User: The target is a DUF2513 domain-containing protein from Parasutterella: MKMDWKIIRGLLEKFEDESISDYLSTVGALPDSVQLENFDTRENLKSEAKAQEKLIFGHLLLCLDGEFVEGLQIKTGTNFDYSYGLCSPRLTLRGHELLEKLKNRTVWEKVKSGAASLGVPLTVETISAIATKVINDL

The starting nanobody, numbered sequentially along its chain, is: QVQLQESGGGLVQAGGSLRLSCAASGNISGITFMGWYRQAPGKEREFVAGIDDIRTFYADSVKGRFTISRDNAKNTVYLQMNSLKPEDTAVYYCAASLDSRKKKYWGQGTQVTVSS

In silico complex, binder last:
């Protein structure tokens, strides 16, 4: 699984605005708006929805590993079957700090270009270091 | 009423790239899904790519070549089309859904023509 910082940002936002419970109830299923498609299209999109479920829960596990969120438990079953529990889901302080760097478009674009110029990968550590420099140079 | 305005279509050589944009305006507060469909002459309209809050969906024929993205602040979706092929030639339509159990709203379409 490749880490996608856009997915991380979106998930952190759903913890921040308290919509994560509603969102997770739909993960793994087609959006209802595409259920009007013909049978073959719906079946192809069901496979895509399962792939997206794997990406979403994979990134939630990364958010838990990084201690960016709490109040979420995930169990991974056979063939990437996911079950989860929510109890007062929220961002941690670390999660709020990371989200501020990811959601400020000006800072985030400069962080991405700065990492590319330096030839370094985007990690929590490099994002933080580059974002600090970007903010100090404002 | 939701209004969708597409832009970015045109003529391009095979192997080239185009970026389509679709801006949503009007009563947009309930939009849960936006996406792109295409219709070649004499064929049915087919799904290309779609996006909800976080998830992206792609038809098999475009996966790996096309990328959908969304700017929530502008209520705009983009379709980056790379490695274009003549079979990608079609009118591309933006669609939006406000309620998952209701019909889609459609843009007027933008022509994409890929020459060999």
């Amino acid at each position: 699984m490749k880490m996608d910082w856009k997915i991380i940002r979106g998930l952190l936002e759903k913890f921040e605005d308290e919509s994560i419970s509603d969102y997770l109830s739909t993960v793994g299923a087609l959006p209802d708006s595409v259920q009007l498609e013909n049978f073959d299209t719906r079946e192809n999109l069901k496979s895509e929805a399962k792939a997206q479920e794997k990406l979403i829960f994979g990134h939630l596990l990364l958010c838990l590993d990084g201690e960016f969120v709490e109040g979420l438990q995930i169990k991974t079953g056979t063939n990437f079957d996911y079950s989860y529990g929510l109890c007062s889901p929220r961002l941690t302080l670390r999660g709020h700090e990371l989200l501020e760097k990811l959601k400020n478009r000006t800072v985030w674009e400069k962080v991405k270009s700065g990492a590319a110029s330096l030839g370094v990968p985007l990690t929590v550590e490099t994002i933080s270091a580059i974002a600090t420099k970007v903010i100090n140079d404002l | 009423q939701v209004q969708l305005q597409e832009s970015g279509g045109g003529l391009v050589q095979a192997g080239g790239s185009l970026r389509l944009s679709c801006a949503a305006s009007g009563n947009i507060s309930g939009i849960t899904f936006m996406g792109w469909y295409r219709q070649a002459p004499g064929k049915e309209r087919e799904f290309v790519a779609g996006i909800d809050d976080i998830r992206t969906f792609y038809a098999d024929s475009v996966k790996g070549r096309f990328t959908i993205s969304r700017d929530n602040a502008k209520n705009t979706v983009y379709l980056q089309m790379n490695s274009l092929k003549p079979e990608d030639t079609a009118v591309y339509y933006c669609a939006a859904s406000l309620d998952s159990r209701k019909k889609k709203y459609w843009g007027q379409g933008t022509q994409v023509t890929v020459s060999s």

Model: All structures and binding outcomes here come from computation, not experiment.

User: Would T56Q with K104R outcompete the starting design?

Model: No, it is predicted to lose, so the start remains the template. The binder's T56 in CDR2 makes a backbone hydrogen bond to target Q52, and its K104 in CDR3 rests against target S33. The variant has no reliable pose, and neither change can be singled out.

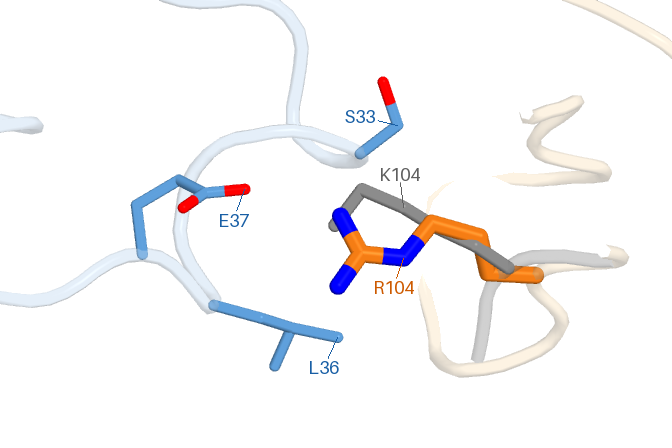
K104R overlaid on the earlier pose near target S33, L36 and E37, with the old side chain gray, the new one orange and target residues blue. The close-ups each come from a single predicted structure, whose polar contacts are dashed; only those that persist from model to model count as bonds in the text.

User: Do I54P and F57Y weaken or strengthen the association?

Model: They weaken it in the predictions, and the template stays. In CDR2, I54 nestles among target I7, G10, L11, K14, Y23 and I56, while F57 lies against target P31, E48 and A49. Proline could distort the loop, or tyrosine's hydroxyl could fit poorly, but no dependable pose emerges to tell.

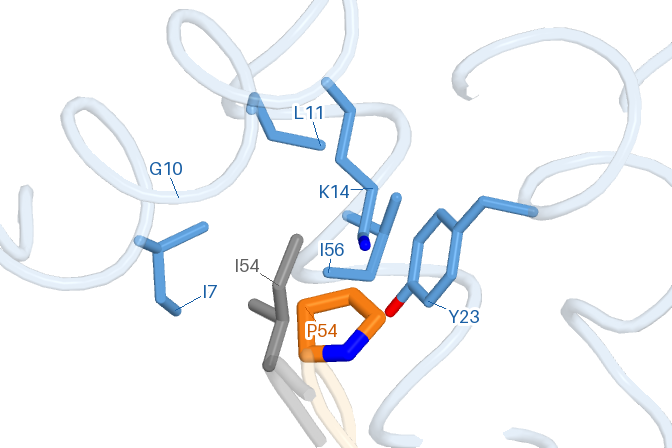
I54P overlaid on the earlier pose, among target L11, K14, Y23 and I56.

User: What verdict would you give S97F?

Model: Favourable; predicted binding goes up, and this becomes the template. Serine at this CDR3 position only grazes target S33, whereas phenylalanine packs against it. The larger ring probably fills space that serine leaves empty.

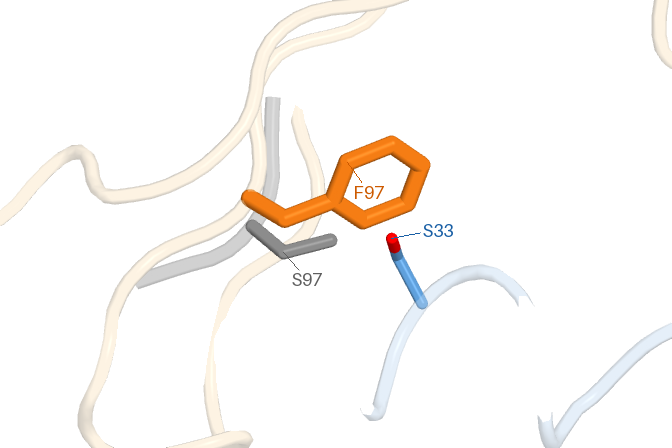
S97F beside target S33.

User: Which direction does affinity move with I54E?

Model: Upward, as modelled, so E54 is carried forward. Glutamate gives up isoleucine's largely hydrophobic contacts and just brushes target K14, while the binder's D53 loses its salt bridge to that lysine. However, the pose shifts: binder T32 hydrogen-bonds to target D32, the backbone of binder Y58 bonds to target N44, and binder F97 reaches target L36. The gain probably reflects this repositioning more than glutamate's own contacts.

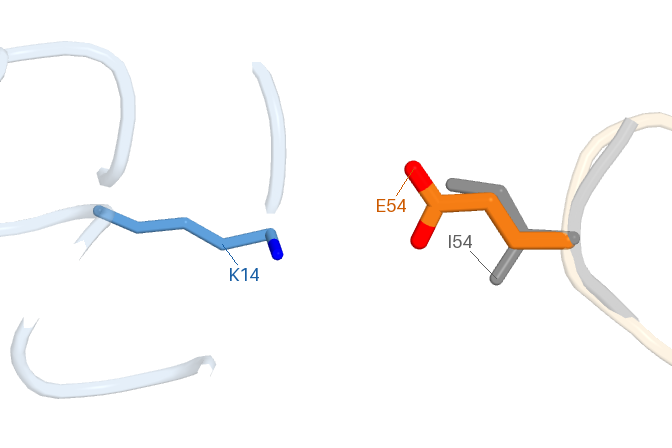
I54E near target K14, with the old binder overlaid on the new pose.

User: Would D52E with E54I outcompete the template?

Model: Yes, plausibly it would, and it becomes the template. The longer E52 in CDR2 packs against target P31, which aspartate hardly reaches, and the restored I54 meets target L11, K14, Y23 and I56. Binder D53 and D71 regain salt bridges to target K14 and R105, and binder R55 bonds to the backbone of target V27, though binder T32 loses its hydrogen bond. Either change could be responsible.

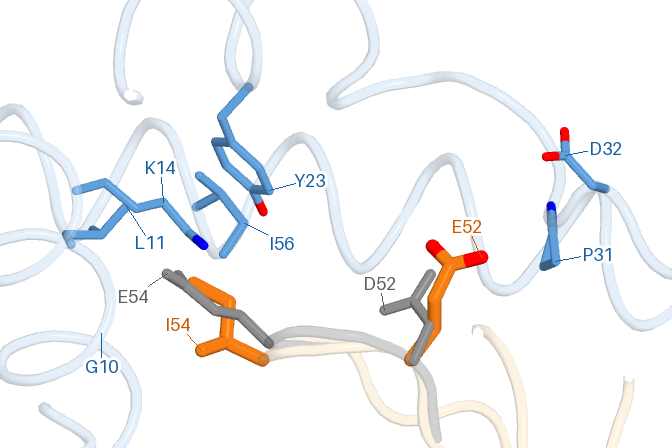
E54I and D52E near target L11, K14, Y23, P31 and I56, with the old binder overlaid on the new pose.

User: Does R55W weaken or strengthen the association?

Model: It is predicted to weaken it greatly, so R55 stays. This CDR2 arginine hydrogen-bonds to the backbone of target V27 and A29 and leans on target Q52. Tryptophan yields no trustworthy pose, probably because its rigid ring cannot replace arginine's reach and multiple hydrogen-bond donors.

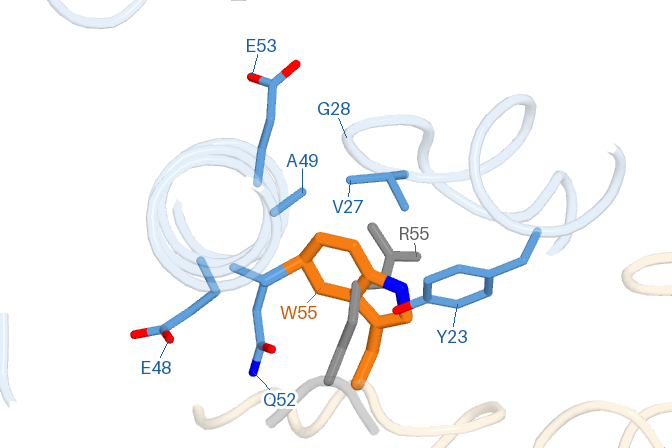
R55W near target V27, G28 and Q52.

User: What is your verdict on T56F?

Model: Very unfavourable; computed binding drops sharply, and the change is discarded. Phenylalanine keeps the backbone bond to target Q52 and adds packing on target Q52 and L55. But binder R55 loses its bond to target V27, and binder D60 approaches the similarly charged target E48. The extra bulk may nudge the binder out of position.

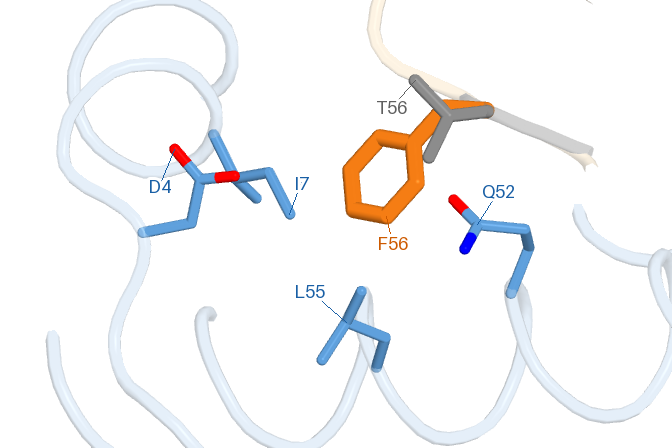
T56F beside target Q52 and L55.

User: Which way does affinity move with F33Y and F97R?

Model: Steeply downward in the predictions, leaving the template unchanged. Binder F33 in CDR1 sits against target P31, and binder F97 covers target D32, S33 and L36. Both changes add polarity where rings provide packing, but with no convincing pose the cause is uncertain.

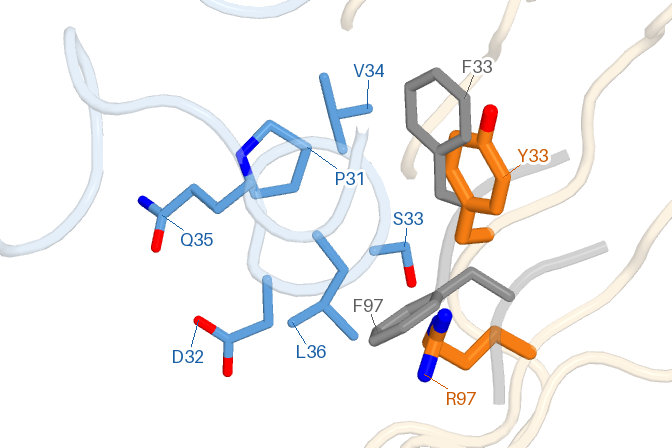
F97R and F33Y near target P31, D32, S33 and L36.

User: Would I54V outcompete the template?

Model: No, it is expected to lose by a wide margin, so I54 stays. Of isoleucine's target partners, the shorter valine keeps only Y23. Binder D53, R55 and T56 lose their links to target K14, V27 and Q52, and binder E52 nears the negative target D32. Valine seems to seat this part of CDR2 poorly.

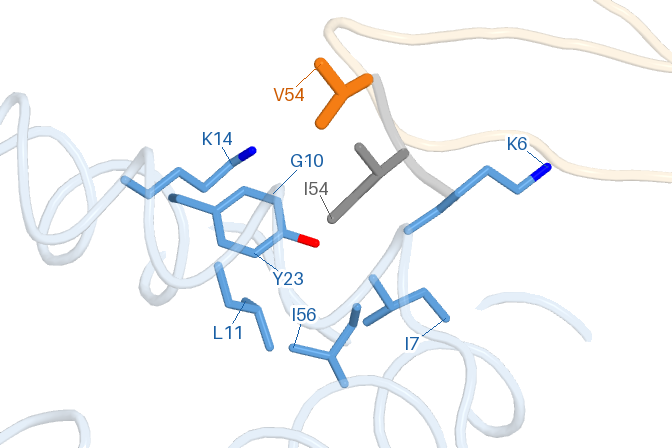
I54V among target L11, K14, Y23 and I56.

User: Do F97R and K104L weaken or strengthen the association?

Model: They greatly weaken the modelled association, and neither is kept. In the template, F97 packs on the target's D32, S33 and L36, while K104 lies against target L36 and forms a salt bridge with target E37. The variant has no reliable pose. Losing the ring, the charge pair or both could explain that.

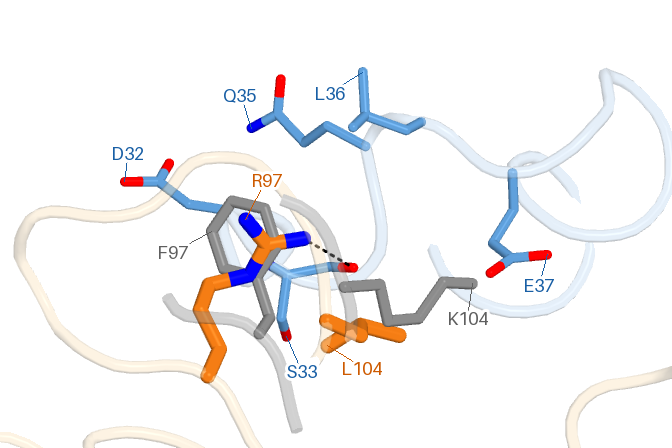
F97R and K104L near target D32, S33, L36 and E37.

User: What verdict would you give E52P with F97V?

Model: Strongly unfavourable; predicted binding falls, and the template holds. The changes replace the glutamate against target P31 and the ring over target D32, S33 and L36, and no credible pose results. Proline may strain CDR2, and valine may be too short.

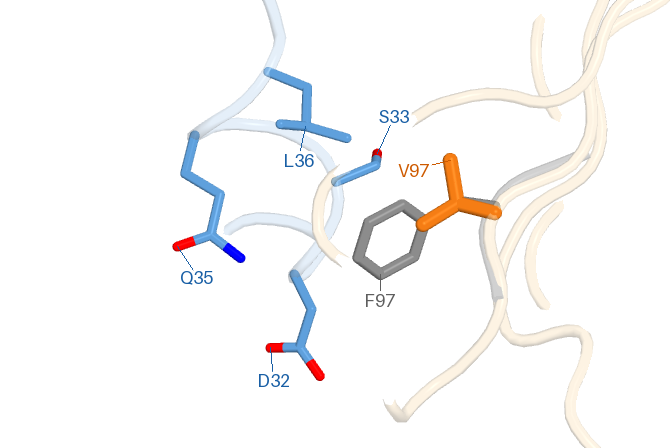
F97V overlaid on the earlier pose, near target D32, S33 and L36.

User: Which direction does affinity move with E52F and T56Q?

Model: Far downward, by prediction, so both are dropped. Binder E52 contacts target P31 and binder T56 bonds to target Q52, but the variant's placement is too uncertain to assign contacts. Two larger side chains may crowd CDR2.

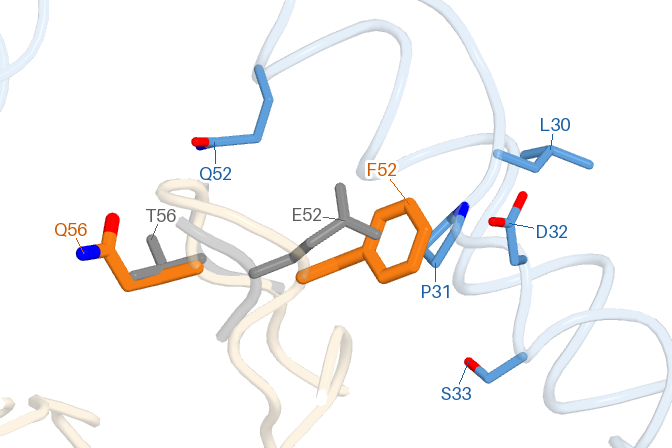
E52F and T56Q overlaid on the earlier pose, near target P31, D32 and Q52.

User: Would I54L with K104S outcompete the template?

Model: No, it would plausibly lose heavily, and the template stands. Leucine keeps isoleucine's contacts and adds target G10. Serine, however, has no steady contact to replace lysine's hold on target L36 and E37, and binder F97 slips off target D32. That suggests the loss lies in CDR3, although leucine is not tested alone.

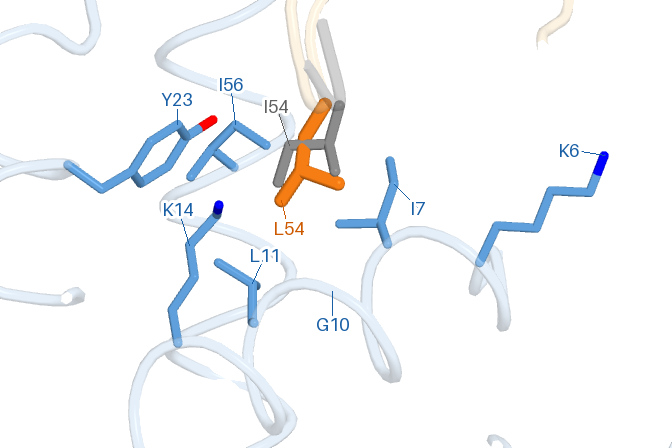
I54L among target G10, L11, K14, Y23 and I56.

User: Does F97S weaken or strengthen the association?

Model: It weakens it greatly in the model, so F97 stays. Packing on target D32, S33 and L36 shrinks to a glancing touch on S33. This single change supports the idea that the ring's broad surface matters here.

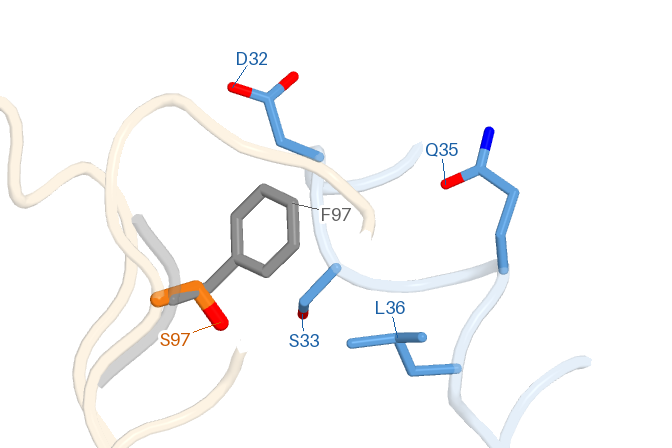
F97S near target D32, S33 and L36.

User: What is your verdict on T56I?

Model: Very unfavourable; expected binding falls a long way, and T56 is retained. The backbone bond to target Q52 survives, and binder K102 and K104 gain polar links to target D32 and S33. But binder F33, F47 and Y58 lose contacts with target P31, T41 and E48, respectively, and binder D60 again approaches target E48. As with phenylalanine, a larger nonpolar side chain seems to disturb the wider fit.

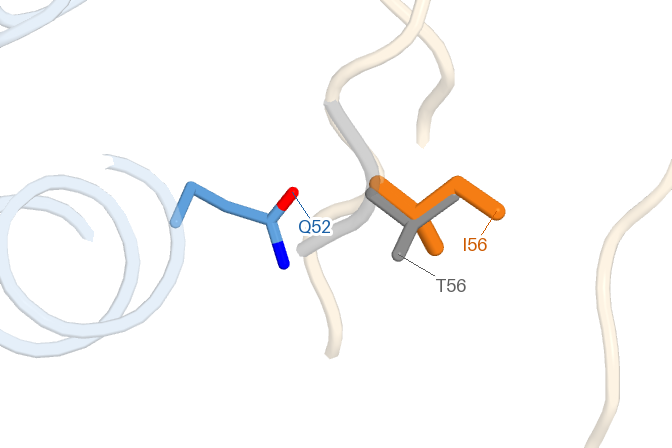
T56I beside target Q52.

User: Which way does affinity move with D99R and K104R?

Model: Upward in the predictions, making this the template. In CDR3, D99 sits near target D32, a like charge, and R99 turns that repulsion into a salt bridge. R104 keeps lysine's contacts with target L36 and E37 and adds a hydrogen bond to the L36 backbone. Both suit this acidic patch, though their contributions cannot be separated.

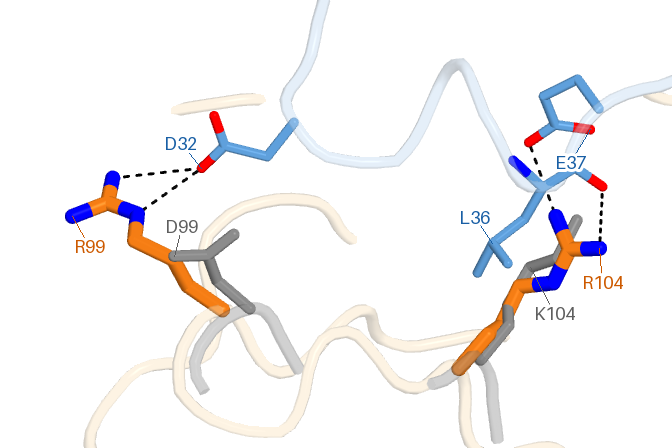
K104R and D99R near target D32, L36 and E37.

User: Which design is best overall?

Model: That one, which carries D52E, S97F, D99R and K104R. It has a confidently modelled interface and is predicted to bind far better than the start: QVQLQESGGGLVQAGGSLRLSCAASGNISGITFMGWYRQAPGKEREFVAGIEDIRTFYADSVKGRFTISRDNAKNTVYLQMNSLKPEDTAVYYCAAFLRSRKKRYWGQGTQVTVSS

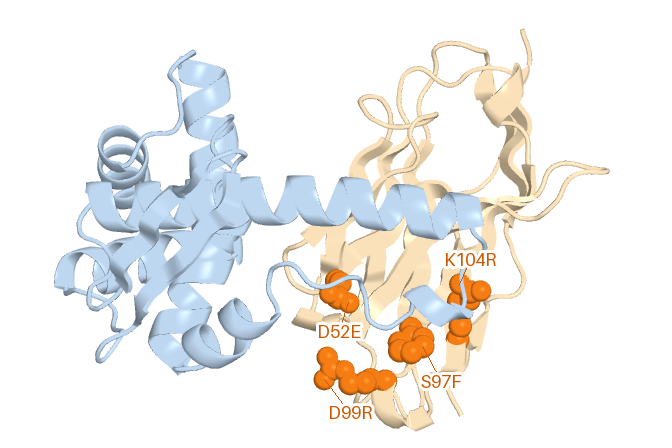
The final complex, with the target pale blue, the binder pale orange and side chains that differ from the start as orange spheres.

User: What does this target want from a binder?

Model: The predictions favour a CDR3 with an aromatic ring at 97, covering target D32, S33 and L36, and long positive side chains at 99 and 104, pairing with target D32 and E37.

In CDR2, they favour the binder's E52 against target P31, D53 paired with target K14, R55 bonding to the target's loop backbone, and a small threonine at 56. Isoleucine at 54 suits target L11, Y23 and I56, although glutamate outperforms it in an earlier template, with a shifted pose. The binder's F33, F47 and F57 supply further packing, and its framework K63 and D71 pair with target E48 and R105, though none of these is tested alone.

The predictions argue against valine at 54, tryptophan at 55, larger side chains at 56 and losing the ring at 97. Prolines in CDR2 and uncharged residues at 104 also look risky, but appear only alongside other changes.